Interviewer: Which surface of the target does this minibinder cover?

Designer: A patch of loops and the adjoining helix on an FCP1 homology domain-containing protein from Selenomonas ruminantium. Nothing here is measured in a lab: every structure and outcome is a computed prediction.

Interviewer: The target sequence is: MKVIFLDVDGVLNSAQDGYSIRLKTDSHLKLLQYIVKETGAKIVLSSSWRIGFTPASKNLLARFKEYGLELMDCTPELSSVCRGDEIRKWLNDTECIVENFVILDDEANMAEFTEKNLVQTDTNVGLQEKEATKCIKMLNA

The 81-residue starting binder is: SLFIREVKNLIDIVKKMPDDPEDIKELVEDLKEYLENVVKSISPEKAEKAQKEFDALESAEGKTIAMIVDFLKYLLNILQQ

The predicted pose of the binder on its target:
């Protein structure tokens, strides 16, 4: 299977968008939908938005439903580690065969995955067409 | 508890929001529903304290994100007792 490890802040919203808890900007979700359509990738949430039944997580899932997007799973929450360590644990624990993956995130450090798997967004503008094109190329390689 | 982790994550998300009156109104509406679930899982004394503090927030004029973060920190403190 192909996997997108997805962050929310700086990806599906941005400083320019205003960081709404209801994720009001459509353009980022349209690009994520396009990536999924072109690759068949599954989404694993790697974000503070991943925990429980908060207004944030409820609103994320509502926005996903509007675009026909599904969340397959979330990375585990580990204390005092970088996001790359949580992704590594998910990859080690999963029973799925992961053939290709990307990390779609505005943060720079994803441990050993930084150079080959990270598609880094600009926090100020979020997910743009250039990152979507790169995700598709990497996932379909 | 799961609620403690949830409230910590909400603080991280909410603190980034701008002071937009419509976004704040929507957030308070969403938090009202969320609090209804939280208060079912704690003692009546703690539930009354949390509800009283939320009611003060809901009725305040000129709400800011900082005020909402302060409520969430208060709620977090109650949950950790």
């Amino acid at each position: 299977m192909k996997v997108i490890f997805l962050d929310v802040d700086g990806v599906l919203n941005s400083a320019q968008d205003g960081y709404s808890i209801r994720l009001k900007t459509d353009s980022h979700l349209k690009l994520l939908q396009y990536i999924v359509k072109e690759t068949g990738a599954k989404i694993v949430l790697s974000s503070s938005w991943r925990i429980g039944f908060t207004p944030a997580s409820k609103n994320l899932l509502a926005r996903f439903k509007e675009y026909g997007l599904e969340l397959m799973d979330c990375t585990p929450e580990l204390s005092s580690v970088c996001r790359g360590d949580e992704i590594r644990k998910w990859l080690n624990d999963t029973e799925c065969i992961v053939e290709n993956f990307v990390i779609l995130d505005d943060e720079a450090n994803m441990a050993e995955f930084t150079e080959k798997n990270l598609v880094q967004t600009d926090t100020n503008v979020g997910l743009q067409e250039k990152e979507a094109t790169k995700c598709i190329k990497m996932l379909n390689a | 508890s799961l609620f403690i982790r949830e409230v910590k994550n909400l603080i991280d998300i909410v603190k980034k929001m701008p002071d937009d009156p419509e976004d704040i109104k929507e957030l308070v509406e969403d938090l009202k529903e969320y609090l209804e679930n939280v208060v079912k899982s704690i003692s009546p004394e703690k539930a009354e304290k949390a509800q009283k503090e939320f009611d003060a927030l809901e009725s305040a004029e000129g709400k800011t994100i900082a005020m909402i973060v302060d409520f969430l920190k208060y709620l977090l403190n109650i949950l950790q007792q």

How do they meet?

Designer: The binder's first helix runs from Glu6, beside target Phe53, through Leu10 and Ile13 to Lys16, which pairs with target Asp9. Its second helix offers acidic side chains to target Arg22, Lys24 and Lys58.

Interviewer: In the binder, what's the likely effect of leucine in place of Glu26?

Designer: Likely no real change, so the starting design remains the current lead. Leucine gives up salt bridges to target Arg22 and Lys24 but still rests against Arg22, suggesting those charge pairs are dispensable.

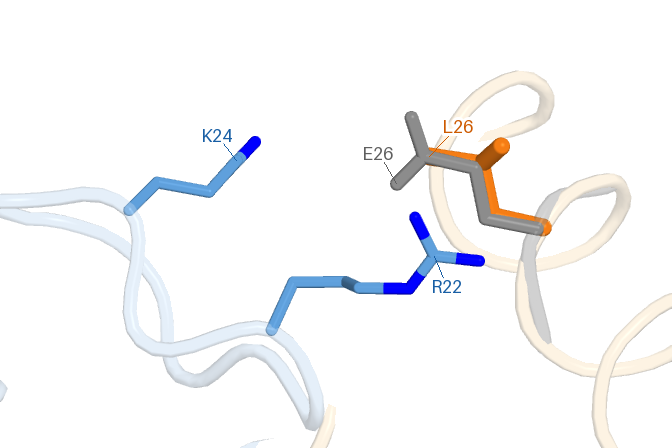
Leucine in place of Glu26 near target Arg22 and Lys24, with the old side chain gray, the new orange and target residues blue. Here and below, any dashes link polar atoms that lie close in one sampled model; the description keeps to bonds found in a majority of the models.

Interviewer: Gain, loss or neutral: valine in place of Leu10, glutamine in place of Glu22 and phenylalanine in place of Tyr34?

Designer: A large predicted loss. Leu10 and Tyr34 normally cover target Thr54 and Pro55, while Glu22 is peripheral. Disturbing that cover may matter, but the mutant cannot be placed reliably.

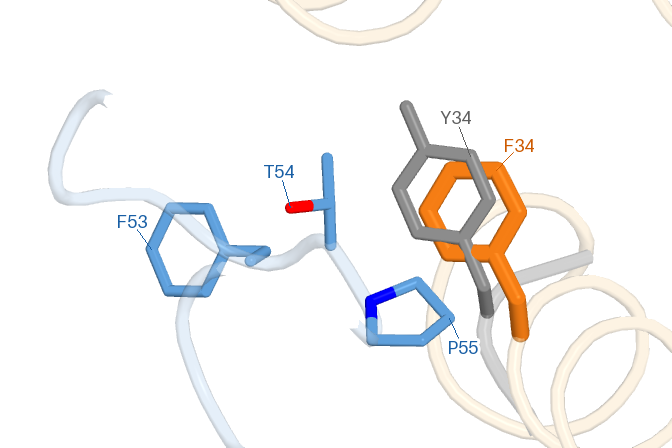
Phenylalanine in place of Tyr34, with target Phe53, Thr54 and Pro55.

Interviewer: Does valine in place of Ile13 strengthen, weaken or preserve binding?

Designer: Preserves it, by this estimate, and isoleucine stays. Valine, also branched and nonpolar, keeps the contacts with target Ile21, Ser48 and Trp49 and adds Ala56.

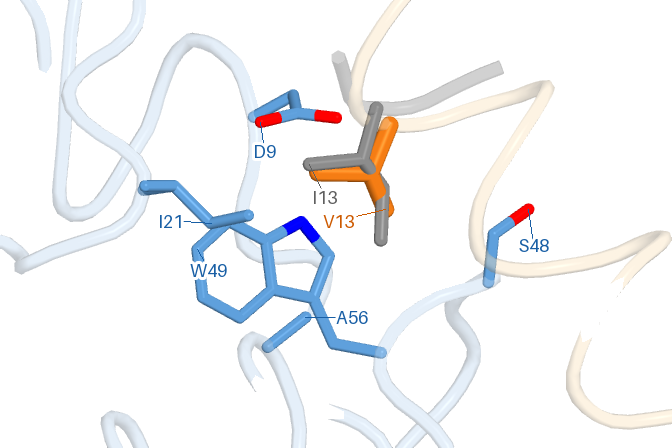
Valine in place of Ile13, with target Ile21, Ser48, Trp49 and Ala56.

Interviewer: What's likely with glutamine in place of Arg5?

Designer: Likely a gain in binding, making this the current lead. Arginine only grazes target Ile51 and Glu77, whereas glutamine settles against Glu77. Binder Asn9 also shifts its hydrogen bond from target Ser48 to Glu77. A shorter polar side chain seems to fit better, despite losing the complementary charge.

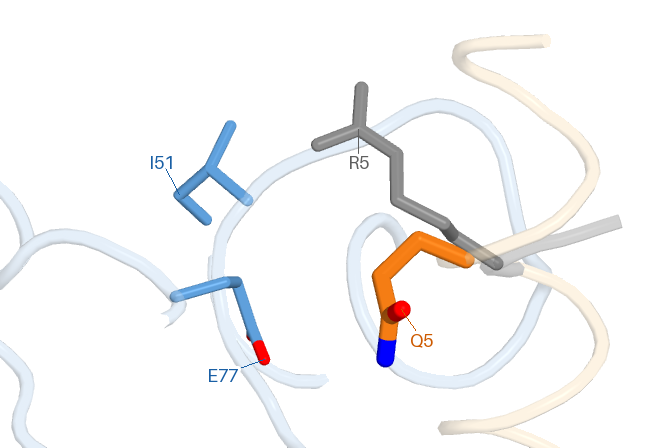
Glutamine in place of Arg5, with target Ile51 and Glu77.

Interviewer: How would you label phenylalanine in place of Val14 with glutamine in place of Lys16?

Designer: A large predicted loss. Phenylalanine makes fuller contact with target Ile21, but glutamine reduces the salt bridge with target Asp9 to a hydrogen bond. Either the lost charge or the added bulk could be responsible.

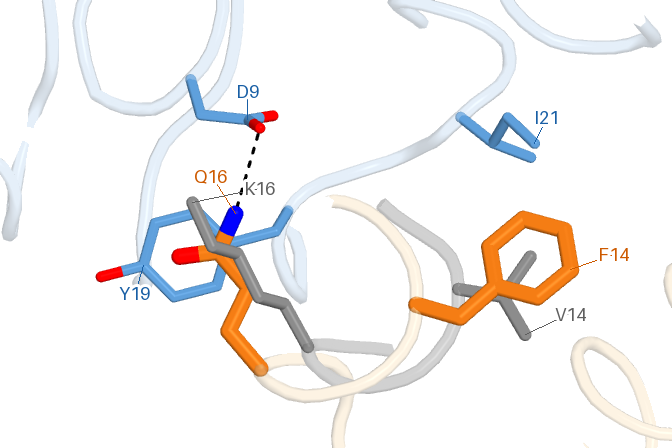
Phenylalanine in place of Val14 and glutamine in place of Lys16, with target Asp9, Tyr19 and Ile21.

Interviewer: Your estimate for isoleucine in place of Leu10 and phenylalanine in place of Lys16?

Designer: Much weaker binding is expected, with no dependable arrangement to inspect. Phenylalanine cannot replace lysine's salt bridge to target Asp9, and isoleucine changes the shape facing target Thr54.

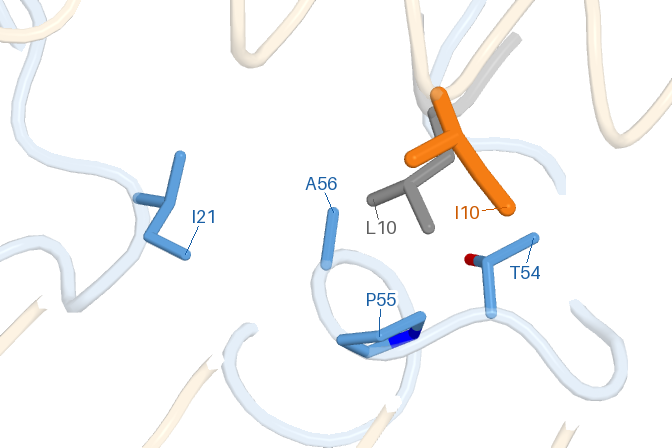
Isoleucine in place of Leu10, with target Ile21, Thr54, Pro55 and Ala56.

Interviewer: What's the likely effect of methionine in place of Leu2, glutamate in place of Asp30 and leucine in place of Asn37?

Designer: Likely a gain, and all three carry forward. Positions 2 and 37, previously without stable contacts, now both meet target Phe53, whose ring suits nonpolar neighbours. Glu30 keeps target Pro55 and Asn59 but loses the salt bridge to Arg22. Covering the ring plausibly helps, though no substitution is isolated.

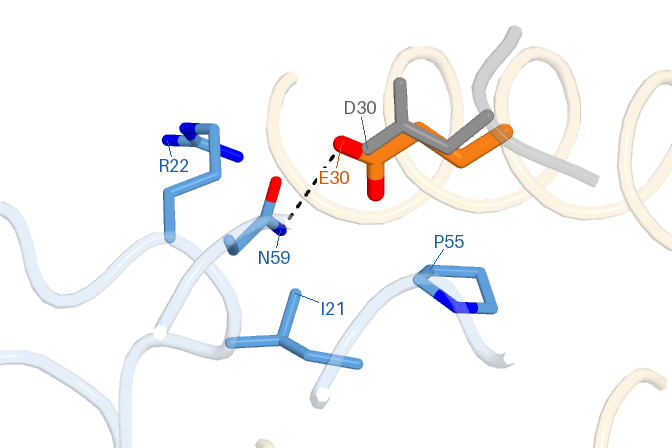
Glutamate in place of Asp30, with target Arg22, Pro55 and Asn59.

Interviewer: Gain, loss or neutral: phenylalanine in place of Glu6 and threonine in place of Ile13?

Designer: A large computed loss, with the binder's placement uncertain. Phenylalanine's side chain cannot reproduce Glu6's hydrogen bond to the backbone of target Phe53, and threonine brings a hydroxyl to the position facing nonpolar target Ile21 and Trp49. Either could hurt.

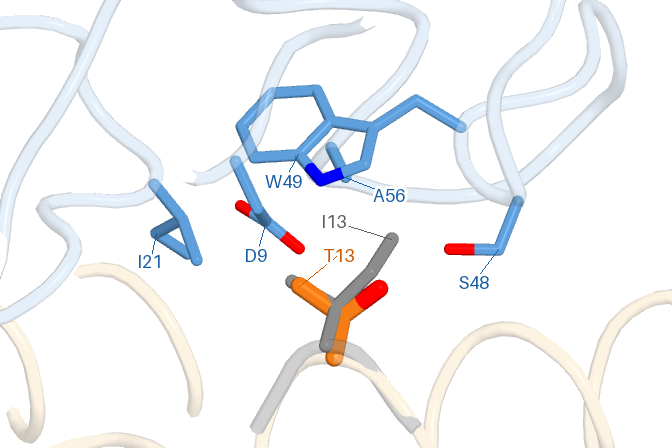
Threonine in place of Ile13, with target Ile21, Ser48 and Trp49.

Interviewer: How does binding fare with glutamine in place of Glu6, leucine in place of Ile13 and valine in place of Leu37?

Designer: It weakens sharply, by this estimate. These conservative substitutions alter residues contacting target Phe53 and Trp49, but without a trustworthy pose, contacts cannot explain the drop.

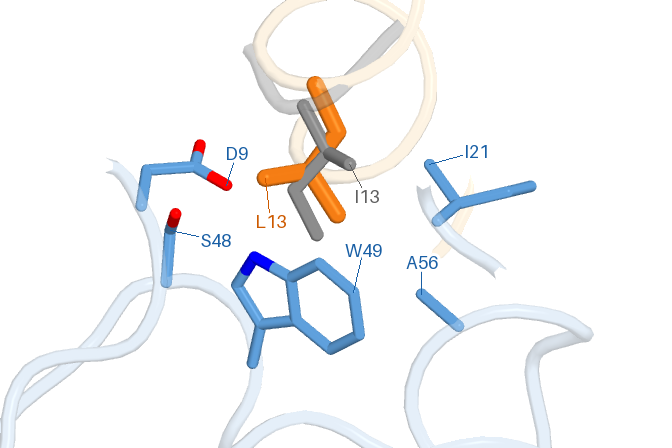
Leucine in place of Ile13, with target Ile21, Ser48 and Trp49.

Interviewer: What's likely with asparagine in place of Lys16 and aspartate in place of Pro18?

Designer: Likely a large loss. Asparagine loses the salt bridge to target Asp9 and scarcely reaches target Tyr19. Asp18 adds a backbone hydrogen bond to that tyrosine, which apparently does not compensate.

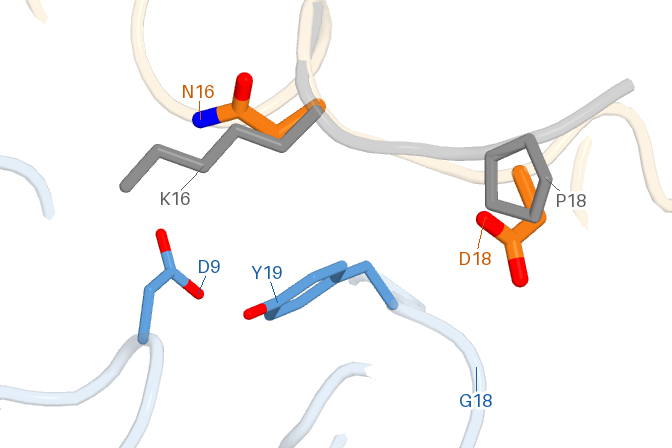
Asparagine in place of Lys16 and aspartate in place of Pro18, with target Asp9, Gly18 and Tyr19.

Interviewer: Your label for alanine in place of Met17, histidine in place of Leu27 and valine in place of Leu31?

Designer: A large predicted loss. Histidine gains a hydrogen bond to the backbone of target Gly18, but alanine gives up target Ile21 and valine makes no lasting contact. Binder Glu6 and Leu10 lose contacts too, suggesting a wider disturbance.

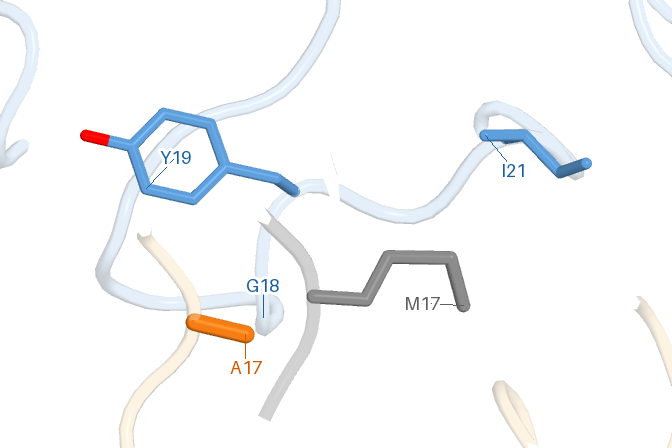
Alanine in place of Met17, with target Gly18, Tyr19 and Ile21.

Interviewer: Your estimate for lysine in place of Glu6, glutamate in place of Leu10 and proline in place of Lys16?

Designer: Predicted binding weakens greatly, and no convincing complex emerges. The mutant reverses a charge by target Phe53, introduces one by target Pro55, and swaps target Asp9's partner for a helix breaker. Any could contribute.

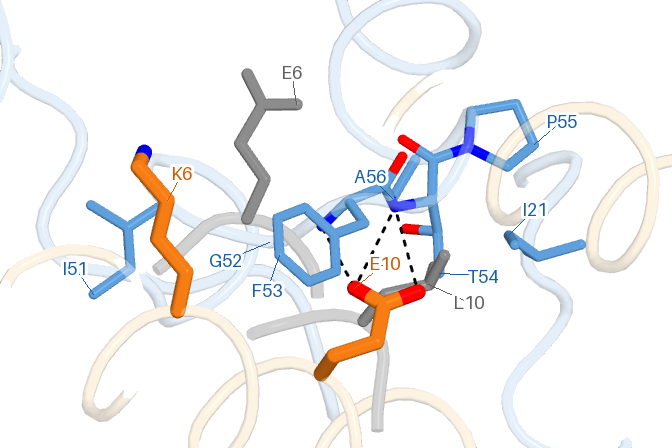
Lysine in place of Glu6 and glutamate in place of Leu10, with target Gly52, Phe53, Thr54 and Pro55.

Interviewer: What's the likely effect of methionine in place of Pro18 and glutamate in place of Asp23?

Designer: Likely a gain, and both join the current lead. Met18 forms a backbone hydrogen bond with target Gly18, perhaps using the amide hydrogen that proline lacks. Where Asp23 only brushes target Lys24, the longer glutamate hydrogen-bonds to target Ser20 and the backbone of Ile21. Either or both may account for it.

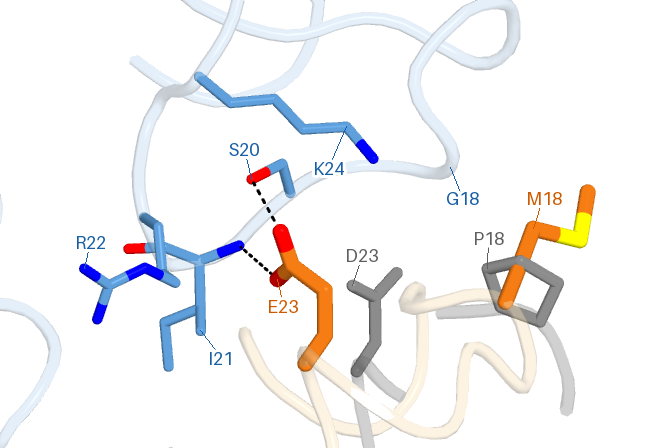
Methionine in place of Pro18 and glutamate in place of Asp23, with target Gly18, Ser20, Ile21 and Lys24.

Interviewer: Gain, loss or neutral: methionine in place of Phe3, proline in place of Met17 and asparagine in place of Met18?

Designer: A large modelled loss. Position 17 trades target Ile21 for Tyr19, while Asn18 still bonds to target Gly18. Binder positions 2, 3 and 37 all lose touch with target Phe53, which may be the greater cost.

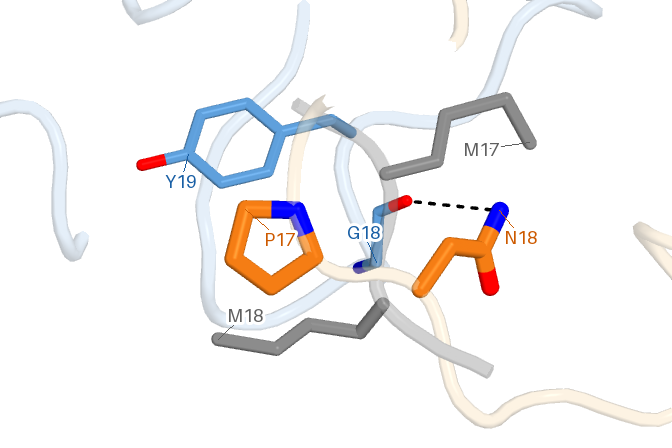
Proline in place of Met17 and asparagine in place of Met18 near target Gly18 and Tyr19, with the earlier binder overlaid on the mutant's pose.

Interviewer: How does binding fare with phenylalanine in place of Leu10, lysine in place of Glu23 and methionine in place of Leu27?

Designer: It weakens greatly, by this estimate, and the pose is unresolved. Lysine's side chain cannot accept the hydrogen bonds Glu23 makes with target Ser20 and Ile21, and replacing both leucines may spoil the fit around target Pro55.

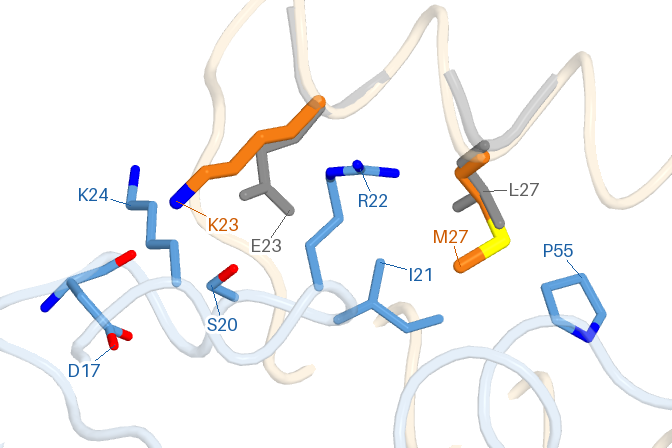
Lysine in place of Glu23 and methionine in place of Leu27, overlaid on the earlier pose, with target Ser20, Ile21 and Pro55.

Interviewer: What's likely with proline in place of Glu26?

Designer: Likely no real change, so glutamate stays. Contact with target Arg22 dwindles. As with leucine here, the result suggests this side chain contributes little.

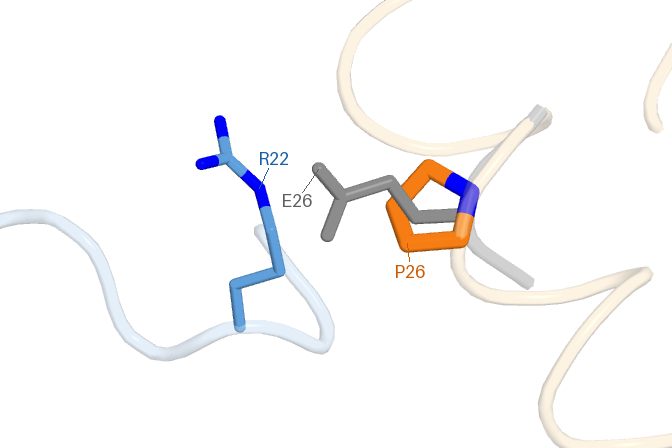
Proline in place of Glu26, with target Arg22.

Interviewer: Your label for aspartate in place of both Glu23 and Leu37?

Designer: A large predicted loss. Asp23 exchanges the hydrogen bonds to target Ser20 and Ile21 for a salt bridge with target Lys24. Asp37 leaves target Phe53, as does binder Met2. Shorter reach and charge beside a nonpolar ring are both plausible causes.

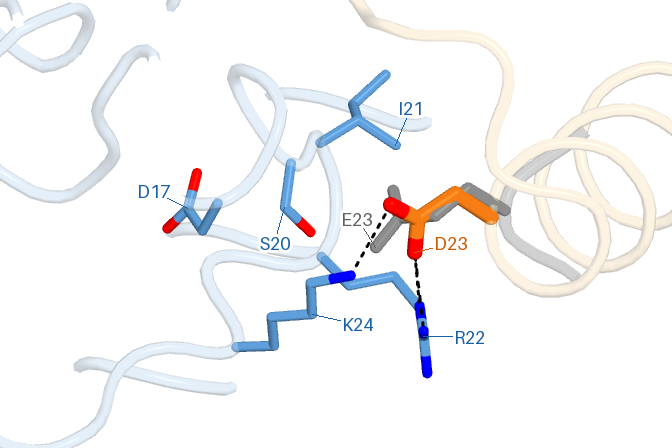
Aspartate in place of Glu23, with target Ser20, Ile21 and Lys24.

Interviewer: Does methionine in place of Leu37 strengthen, weaken or preserve binding?

Designer: Preserves it, by this estimate, and leucine stays. Both lie against target Phe53, so either nonpolar side chain seems adequate.

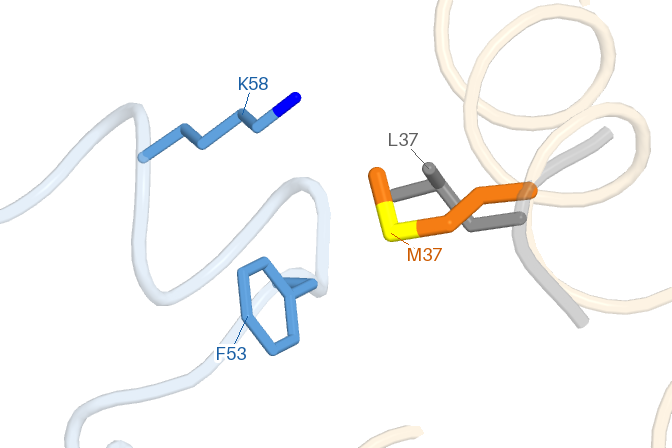
Methionine in place of Leu37, with target Phe53 and Lys58.

Interviewer: Which design is best overall?

Designer: The one carrying Met2, Gln5, Met18, Glu23, Glu30 and Leu37. It is predicted to bind far better than the start, with a confidently modelled interface: SMFIQEVKNLIDIVKKMMDDPEEIKELVEELKEYLELVVKSISPEKAEKAQKEFDALESAEGKTIAMIVDFLKYLLNILQQ

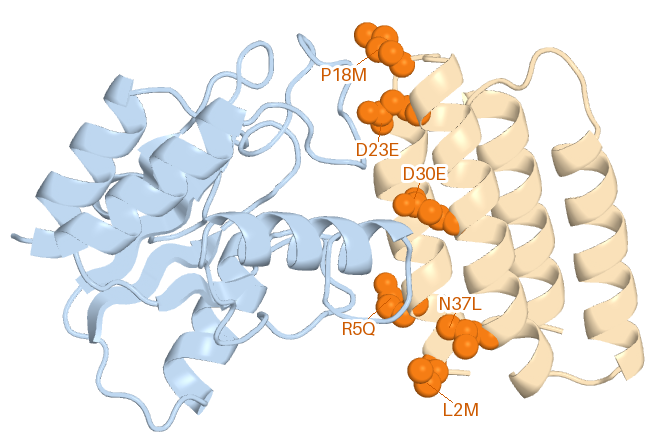
The final complex, with the target pale blue, the binder pale orange and substituted side chains as orange spheres.

Interviewer: So what does this target want from a binder?

Designer: The predictions favor nonpolar cover for target Phe53 and Pro55, supplied by binder Met2, Leu10, Leu27, Tyr34 and leucine or methionine at 37, with isoleucine or valine at 13 against target Ile21 and Trp49. Around that, they favor polar side chains of suitable reach: Gln5 for target Glu77, Glu6 for the backbone of target Phe53, Lys16 for target Asp9, and Glu23 for target Ser20 and Ile21. Binder Met18 adds a backbone hydrogen bond, and position 26 is tolerant.

They disfavor mutants that replace binder Glu6, Leu10, Lys16 or Met17, or put aspartate at 37. Those warnings all come from combined substitutions, so each position's share remains an inference.